# Nanobody edits against a Sulfolobaceae type 11 methyltransferase

Target, methyltransferase type 11 from Sulfolobaceae: MEVRVTDEELKVVYDDIPKSYDRANRLMSFNQDVKWRAELVKSILTFNSSPKTVLDVASGKGELSYVFKKFKKDVEPILLDYSENMLESSLINGERVQGSFDALPFRDDVFDVVMSSFALHASDDIEKAVKEMARVSKGLVGFIAMGKPDSKVKRLYLGIYLHFIMPYISFLAGGRPRDYKFIFYIFKKLYPNSFYKSLFSKLLQVMIYKEKSLNLFYFVIGNKLQKRS

Starting nanobody (VHH), numbered sequentially along the chain: DVQLVESGGGSVQAGGSLRLSCAASGRIDSNYYIAWFRQAPGKEREFVVAIDWSGGNTSYADSVKGRFTISVDNAKDTVYLQMNSLKPEDTAVYYCAADDNFNVRPGGWDYWGLGTQVTVSS

Computed backbone of the complex, before any changes:
């Protein structure tokens, strides 16, 4: 049976959700962002039920860590983001570290869990970013990020949505369409998901791989590869 | 709908080899994974190996690495599991499974075959 988030678990997260929780990912994910973050956390916890040290890479305001703490209140994830402003607006009180995905400022084998949500697609070198996540992890790495469907029909549909529809809906809801422009730019330069499936299988012992929302997102949980065979 | 039929099971002495086949029919595309799971008496079903339908990505359980090899024949819609250097602890019913998600846990798979018995004598 695939790990699923129950309605009761989602209600706990939603009932306390802060107003400042990121809305851009809400639109991009068709309102599934919180559910998918909860699913990522719950899936991680099925492979390590009692992590002591957790790193949230490209944390933004700590949205993933906020959800993590709903499942494990006594663990304070460390938040890493390049943006000082995002770290200052953090949803949780955990330690904050300014840094880049490509060169995490930590030693090898520090964290029981290294996780990231809705961010790795913005990396210029996702291979290097995932290698760094694996390097600092003692074992578990988990992430969800935007990809690109292998189907050309789905790419066309999603391209229209990301380029025209999503910014327009944002404008009607009081946002600025300009703030969403870069998402389509990222989408255009991404490889198809089959490329990422192959890449992650080389970098990790993949334990879960799945795609969501017309294959717009990939969801990955893996173990660090053993140094000796 | 995806339908899976296993074959090739049987009895063999320790150190021997067997080749299992999983014939797949129905709606399978490049997004699908095919996996082998096995279940020994009194134990939980456990992951053995998976491959995506395109044949590019494989994942092996540590207990079978170097001994088992999975492959896909897209022309015959069949997945093969070559099992070499068999040990008595490999004795189990082997199940073929398919899904458009990959998960090392059996609960992450929608389609299952009926299984084929593999017995390894010491």
């Amino acid at each position: 049976m695939e790990v699923r988030v129950t309605d009761e678990e989602l209600k706990v997260v939603y009932d306390d959700i802060p107003k400042s929780y990121d809305r851009a990912n809400r639109l991009m994910s068709f309102n599934q962002d919180v559910k998918w973050r909860a699913e990522l956390v719950k899936s991680i916890l099925t492979f390590n039920s009692s992590p002591k040290t957790v790193l949230d890479v490209a944390s933004g305001k700590g949205e993933l860590s906020y959800v993590f703490k709903k499942f494990k209140k006594d663990v304070e994830p460390i938040l890493l983001d390049y943006s000082e402003n995002m770290l200052e607006s953090s949803l949780i009180n955990g330690e904050r570290v300014q840094g880049s995905f490509d060169a995490l400022p930590f030693r090898d084998d520090v964290f029981d869990v290294v996780m990231s949500s809705f961010a790795l697609h913005a990396s210029d070198d996702i291979e290097k970013a995932v290698k760094e996540m694996a390097r600092v992890s003692k074992g578990l790495v988990g992430f969800i990020a935007m990809g690109k469907p292998d189907s050309k029909v789905k790419r066309l549909y999603l391209g229209i949505y990301l380029h025209f529809i999503m910014p327009y809906i944002s404008f009607l809801a009081g946002g600025r369409p300009r703030d969403y422009k870069f998402i389509f730019y990222i989408f255009k330069k991404l490889y198809p998901n089959s490329f990422y499936k192959s890449l992650f299988s080389k970098l990790l012992q993949v334990m879960i791989y799945k795609e969501k929302s017309l294959n717009l997102f990939y969801f990955v949980i893996g173990n660090k590869l053993q140094k000796r065979s | 709908d995806v339908q899976l039929v296993e074959s090739g099971g049987g009895s063999v002495q320790a150190g021997g080899s067997l080749r299992l086949s999983c014939a797949a029919s129905g709606r399978i595309d490049s997004n699908y994974y095919i996996a082998w799971f096995r279940q020994a008496p009194g134990k939980e079903r456990e992951f053995v190996v998976a491959i995506d339908w395109s044949g590019g990505n494989t994942s092996y359980a540590d207990s079978v690495k170097g001994r088992f090899t999975i492959s896909v024949d897209n022309a015959k819609d069949t997945v093969y599991l070559q099992m070499n250097s068999l040990k008595p602890e490999d004795t189990a019913v082997y199940y073929c499974a398919a899904d458009d998600n990959f998960n090392v846990r059996p609960g992450g798979w929608d389609y299952w075959g009926l299984g084929t018995q593999v017995t390894v004598s010491s």

Every structure and every effect on binding described here comes from calculation, not from experiment.

1. N103S, in the binder's CDR3, sharply decreases predicted affinity relative to the starting design, which remains the reference. N103 rests against I208 in a target strand, whereas the mutant cannot be placed reliably on the target. Serine may be too short to maintain that contact.

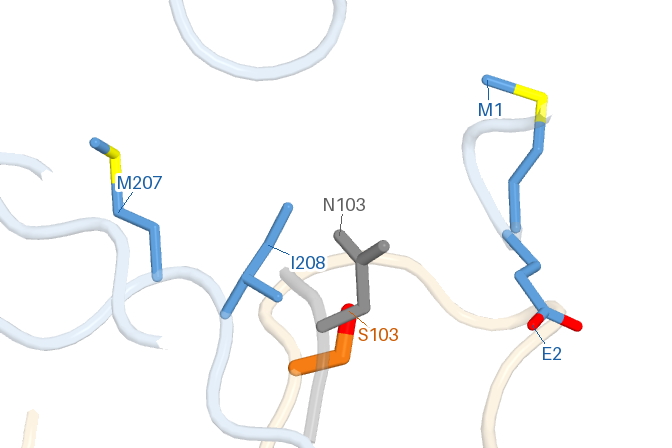
N103S near target M1, E2, M207 and I208, with the old side chain in gray, the new one in orange and target residues in blue. Each close-up shows one of several predicted models, with close polar atoms joined by dashes; the text counts only contacts that most of the models share.

2. N57T, in CDR2, scores far below the reference and is dropped. The asparagine lies against S198 and S201 on a target helix, and with threonine no dependable binding mode emerges. A side chain that branches close to the backbone may fit this helical surface poorly.

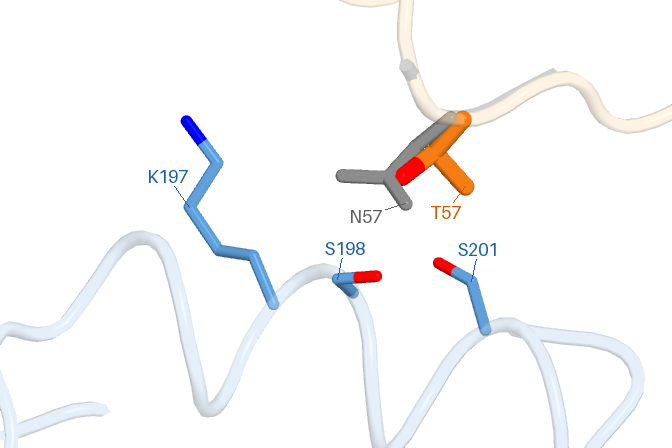
N57T laid onto the earlier design's pose, with target K197, S198 and S201.

3. G108Y, in CDR3, is predicted to bind worse and is not kept. The glycine only grazes target M1 and E2, and the mutant's placement is uncertain. The ring may lack room, or the loop may need glycine's backbone freedom.

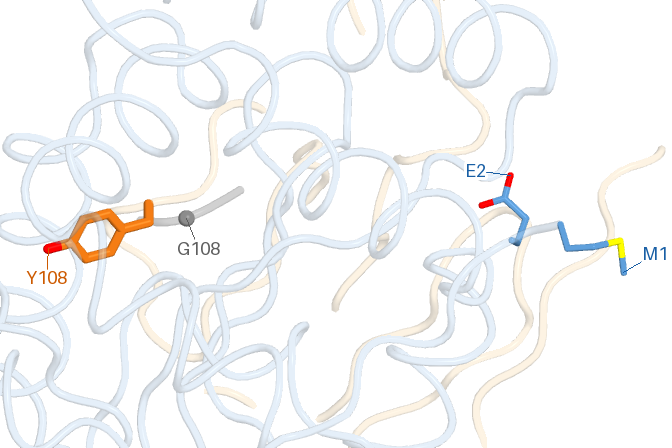
G108Y beside target M1 and E2.

4. V104T is strongly disfavored by the calculation, so valine stays. This CDR3 residue sits against target F47 and M207 and forms a main-chain hydrogen bond with M207, while the mutant has no well-defined position on the target. Threonine is close to valine in shape, which suggests that the cost comes from putting a hydroxyl on a hydrophobic patch.

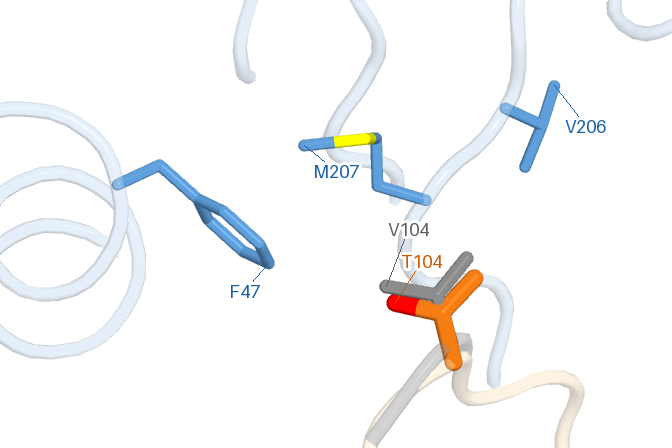
V104T superposed on the earlier design's pose, with target F47, V206 and M207.

5. P106F, also in CDR3, scores far below the reference and is discarded. The proline has no consistent target contact, and the mutant yields no reliable complex, so contacts do not explain the loss. Proline may hold the loop in a shape that presents the binder's V104 and R105 to the target.

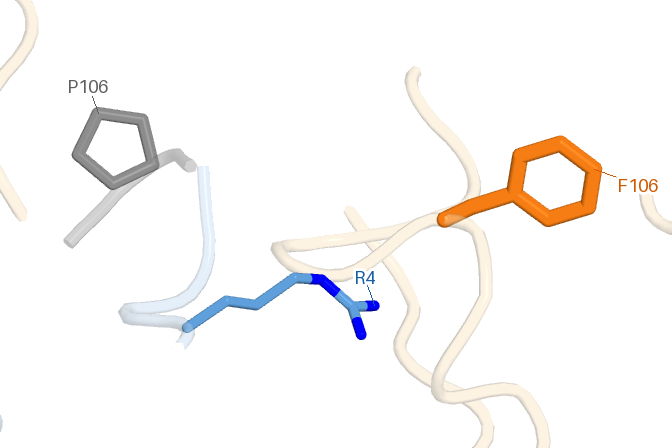
P106F laid onto the earlier design's pose, with target R4.

6. N57F+D110K greatly increases predicted affinity, and this mutant becomes the reference. Where N57 met target S198 and S201, F57 lies against K197, S201 and V206, spanning helix and strand. Elsewhere in CDR2, D52 gains a salt bridge with target K197, the G56 backbone gains a hydrogen bond to target S198, and S59 gains one to the backbone of target V206. CDR3 position 110 has no persistent target contact before or after. The contacts suggest that the ring helps seat CDR2, but neither edit is tested alone, so the gain belongs to the pair.

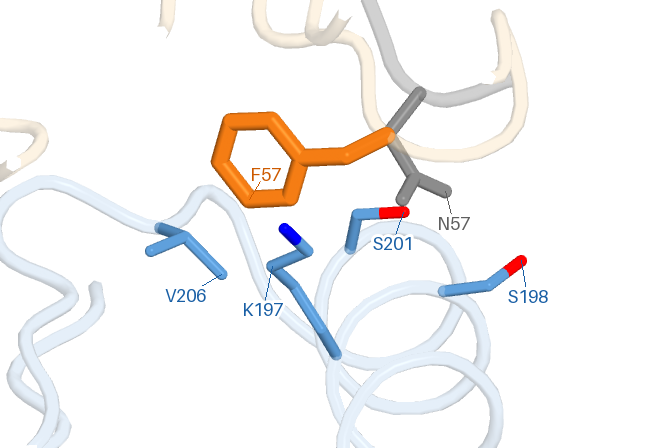
N57F with target K197, S198, S201 and V206.

7. G56S leaves predicted affinity about unchanged and is not carried forward. The glycine's backbone hydrogen bond to target S198 gives way to a glancing contact. Binder S59 loses its bond to the target V206 backbone, and binder K65 replaces D62 in bonding to target Q205. This polar network seems able to rearrange at little cost.

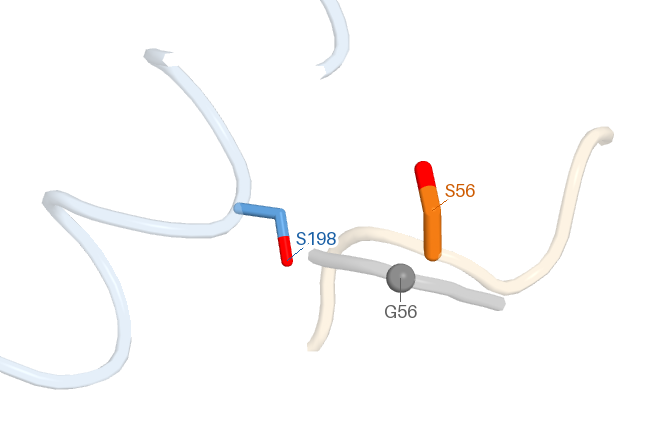
G56S next to target S198.

8. F102Y+R105D, both in CDR3, is predicted to bind much worse, and the reference stands. F102 covers target V206, M207, I208 and Y209, pairing its backbone with that of Y209. R105 leans on target T46 and F47 and hydrogen-bonds to both the side chain and backbone of T46. The mutant cannot be positioned with confidence. An added hydroxyl may suit the nonpolar strand surface poorly, and aspartate lacks arginine's reach and hydrogen-bond donors, but the two effects cannot be separated.

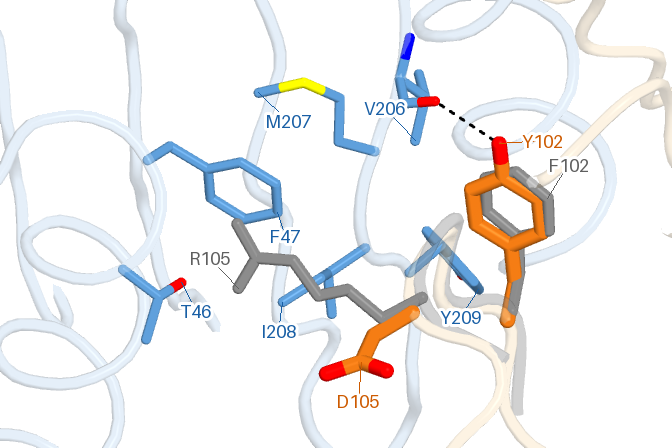
F102Y+R105D with target T46, F47, V206, M207, I208 and Y209.

9. Y33H, in CDR1, scores above the reference and is adopted. Tyrosine both presses against target K197 and hydrogen-bonds to it, while histidine keeps only the bond. The smaller ring may fit more easily beside a lysine that also engages the binder's D52 and F57, although no new contact accounts for the gain.

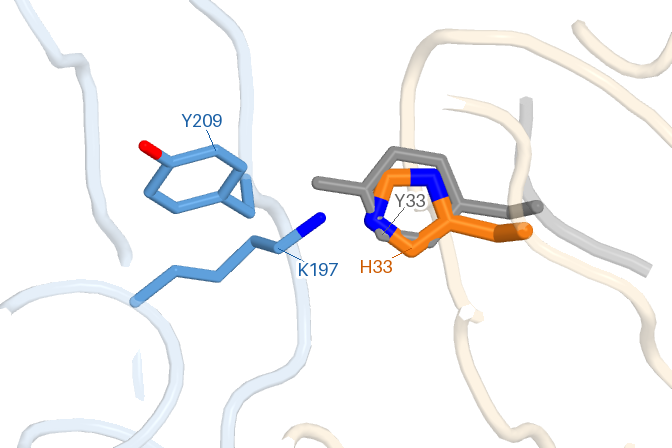
Y33H with target K197 and Y209.

10. N103Y scores about level with the reference, which keeps its asparagine. Tyrosine preserves the contact with target I208 and also reaches target E2, touching it and forming a hydrogen bond. Meanwhile, binder S59 loses its bond to the target V206 backbone. Taken with N103S, this suggests that reaching I208 matters and that further bulk brings no net benefit.

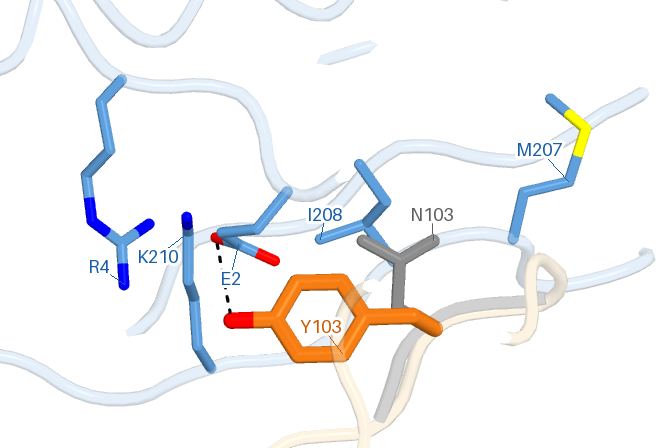
N103Y among target E2, R4, M207, I208 and K210.

11. F57L causes a large decrease in predicted affinity, so phenylalanine is retained. Leucine still meets target K197 and S201 but contacts Y209 in place of V206, and the binder's G56 backbone no longer bonds to target S198. Hydrophobicity alone appears insufficient here, and a broad, flat ring probably fills the space between helix and strand better.

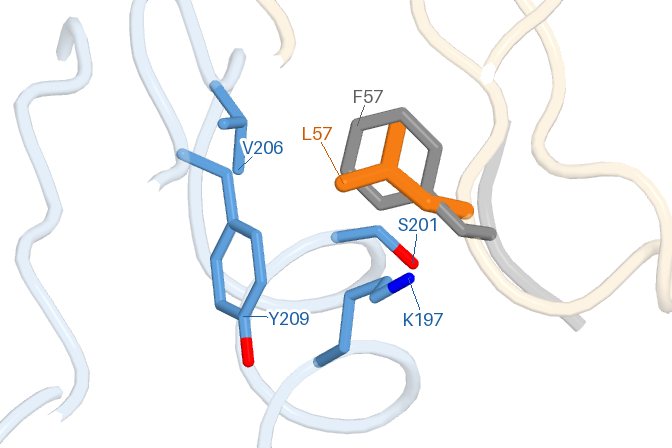
F57L with target K197, S201, V206 and Y209.

12. H33R+R105N is heavily disfavored by the calculation, and neither edit is kept. In the reference, H33 hydrogen-bonds to target K197, while R105 bonds to target T46 and rests on F47. No trustworthy complex is obtained for the mutant. Arginine at 33 could repel the lysine, asparagine at 105 could fall short of its partners, or both could contribute.

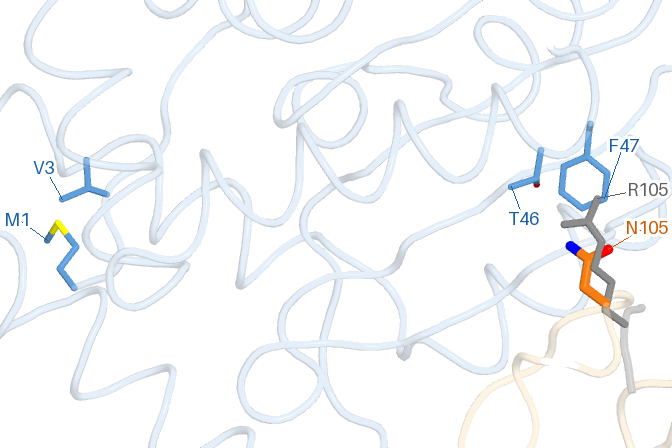
R105N with target M1, V3, T46 and F47.

13. S59T, in CDR2, is neither favored nor disfavored, and serine stays. The serine's hydrogen bond to the backbone of target V206 is exchanged for one from threonine to target Q205. Either small hydroxyl side chain seems able to find a partner on this strand.

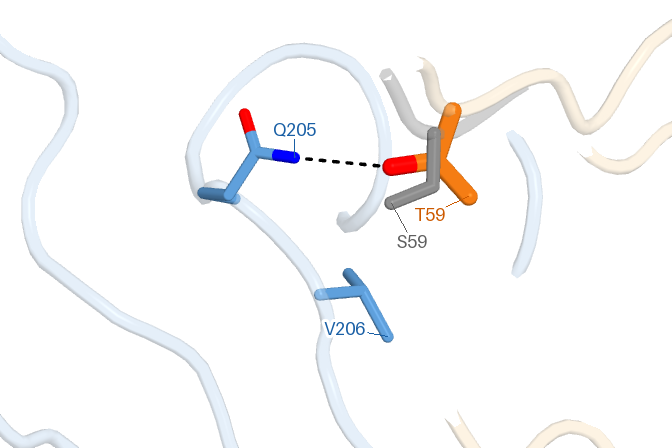
S59T beside target Q205 and V206.

14. D52T+R105F is predicted to bind far worse and is set aside. The edits remove the side chains that form the salt bridge to target K197 and the hydrogen bonds to target T46, and the mutant's binding mode is unresolved. Phenylalanine could in principle lie against target F47, but its ring cannot replace those bonds. Every mutant that replaces R105 fares badly, yet each carries a second edit, so the arginine's importance remains an inference.

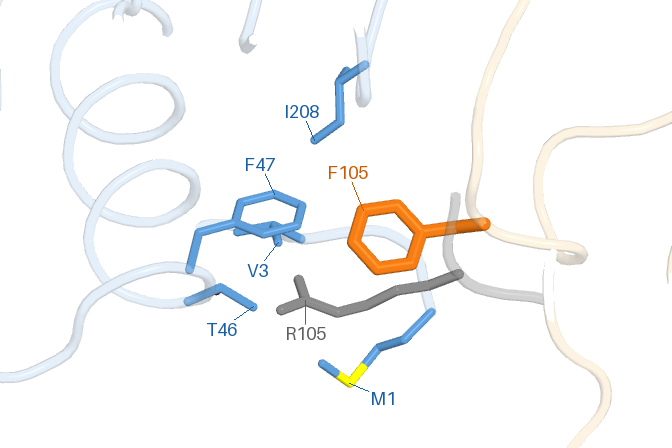
R105F with target M1, V3, T46, F47 and I208.

15. Y32Q, in CDR1, increases predicted affinity and enters the reference. Neither residue makes a lasting contact with the target, so the contacts offer no explanation. An indirect effect on the loop carrying the binder's N31 and H33 is possible.

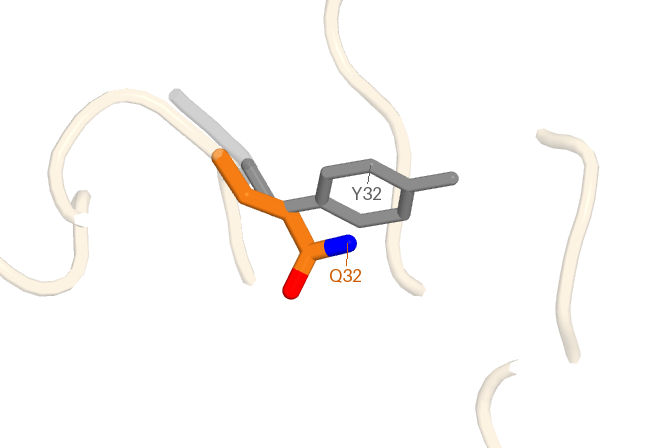
Y32Q, with no target residue close enough to be drawn.

The best design carries Y32Q+Y33H+N57F+D110K. It is predicted to bind far better than the starting nanobody, and its interface is modelled with confidence.

Final sequence: DVQLVESGGGSVQAGGSLRLSCAASGRIDSNQHIAWFRQAPGKEREFVVAIDWSGGFTSYADSVKGRFTISVDNAKDTVYLQMNSLKPEDTAVYYCAADDNFNVRPGGWKYWGLGTQVTVSS

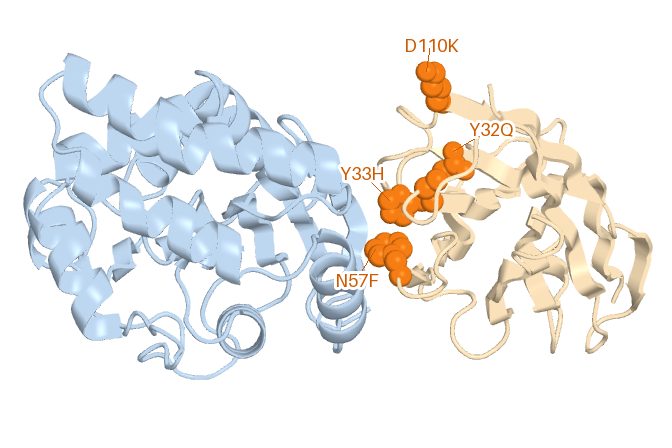
The whole final complex, with the target in pale blue, the binder in pale orange and the side chains that differ from the start as orange spheres.

The predictions favor a binder that lays CDR3 along the target strand from V206 to K210. Binder F102 and V104 pair their backbones with target Y209 and M207, respectively, and supply nonpolar side chains to the surface formed by target F47, V206, M207 and I208. Binder position 103 appears to need enough length to reach target I208, as asparagine and tyrosine both do. Arginine at 105 is the best-supported choice for bonding to target T46 while resting on F47.

At the target helix, the calculation favors surrounding K197 with the binder's phenylalanine at 57, aspartate at 52 and histidine at 33, although the aspartate is never tested alone. In the final model, binder N31 also bonds to that lysine through its backbone and makes a further hydrogen bond to target D150. Binder Q32 is preferred to tyrosine without a steady contact, and the separate contribution of K110 is unknown. The polar contacts at binder positions 56 and 59 tolerate the conservative changes tried.

The binder changes to avoid, according to the predictions, are a hydroxyl at 104, serine at 103, threonine or leucine at 57, and bulky rings in place of P106 or G108. Replacing R105 also looks costly, on the weaker evidence of paired edits.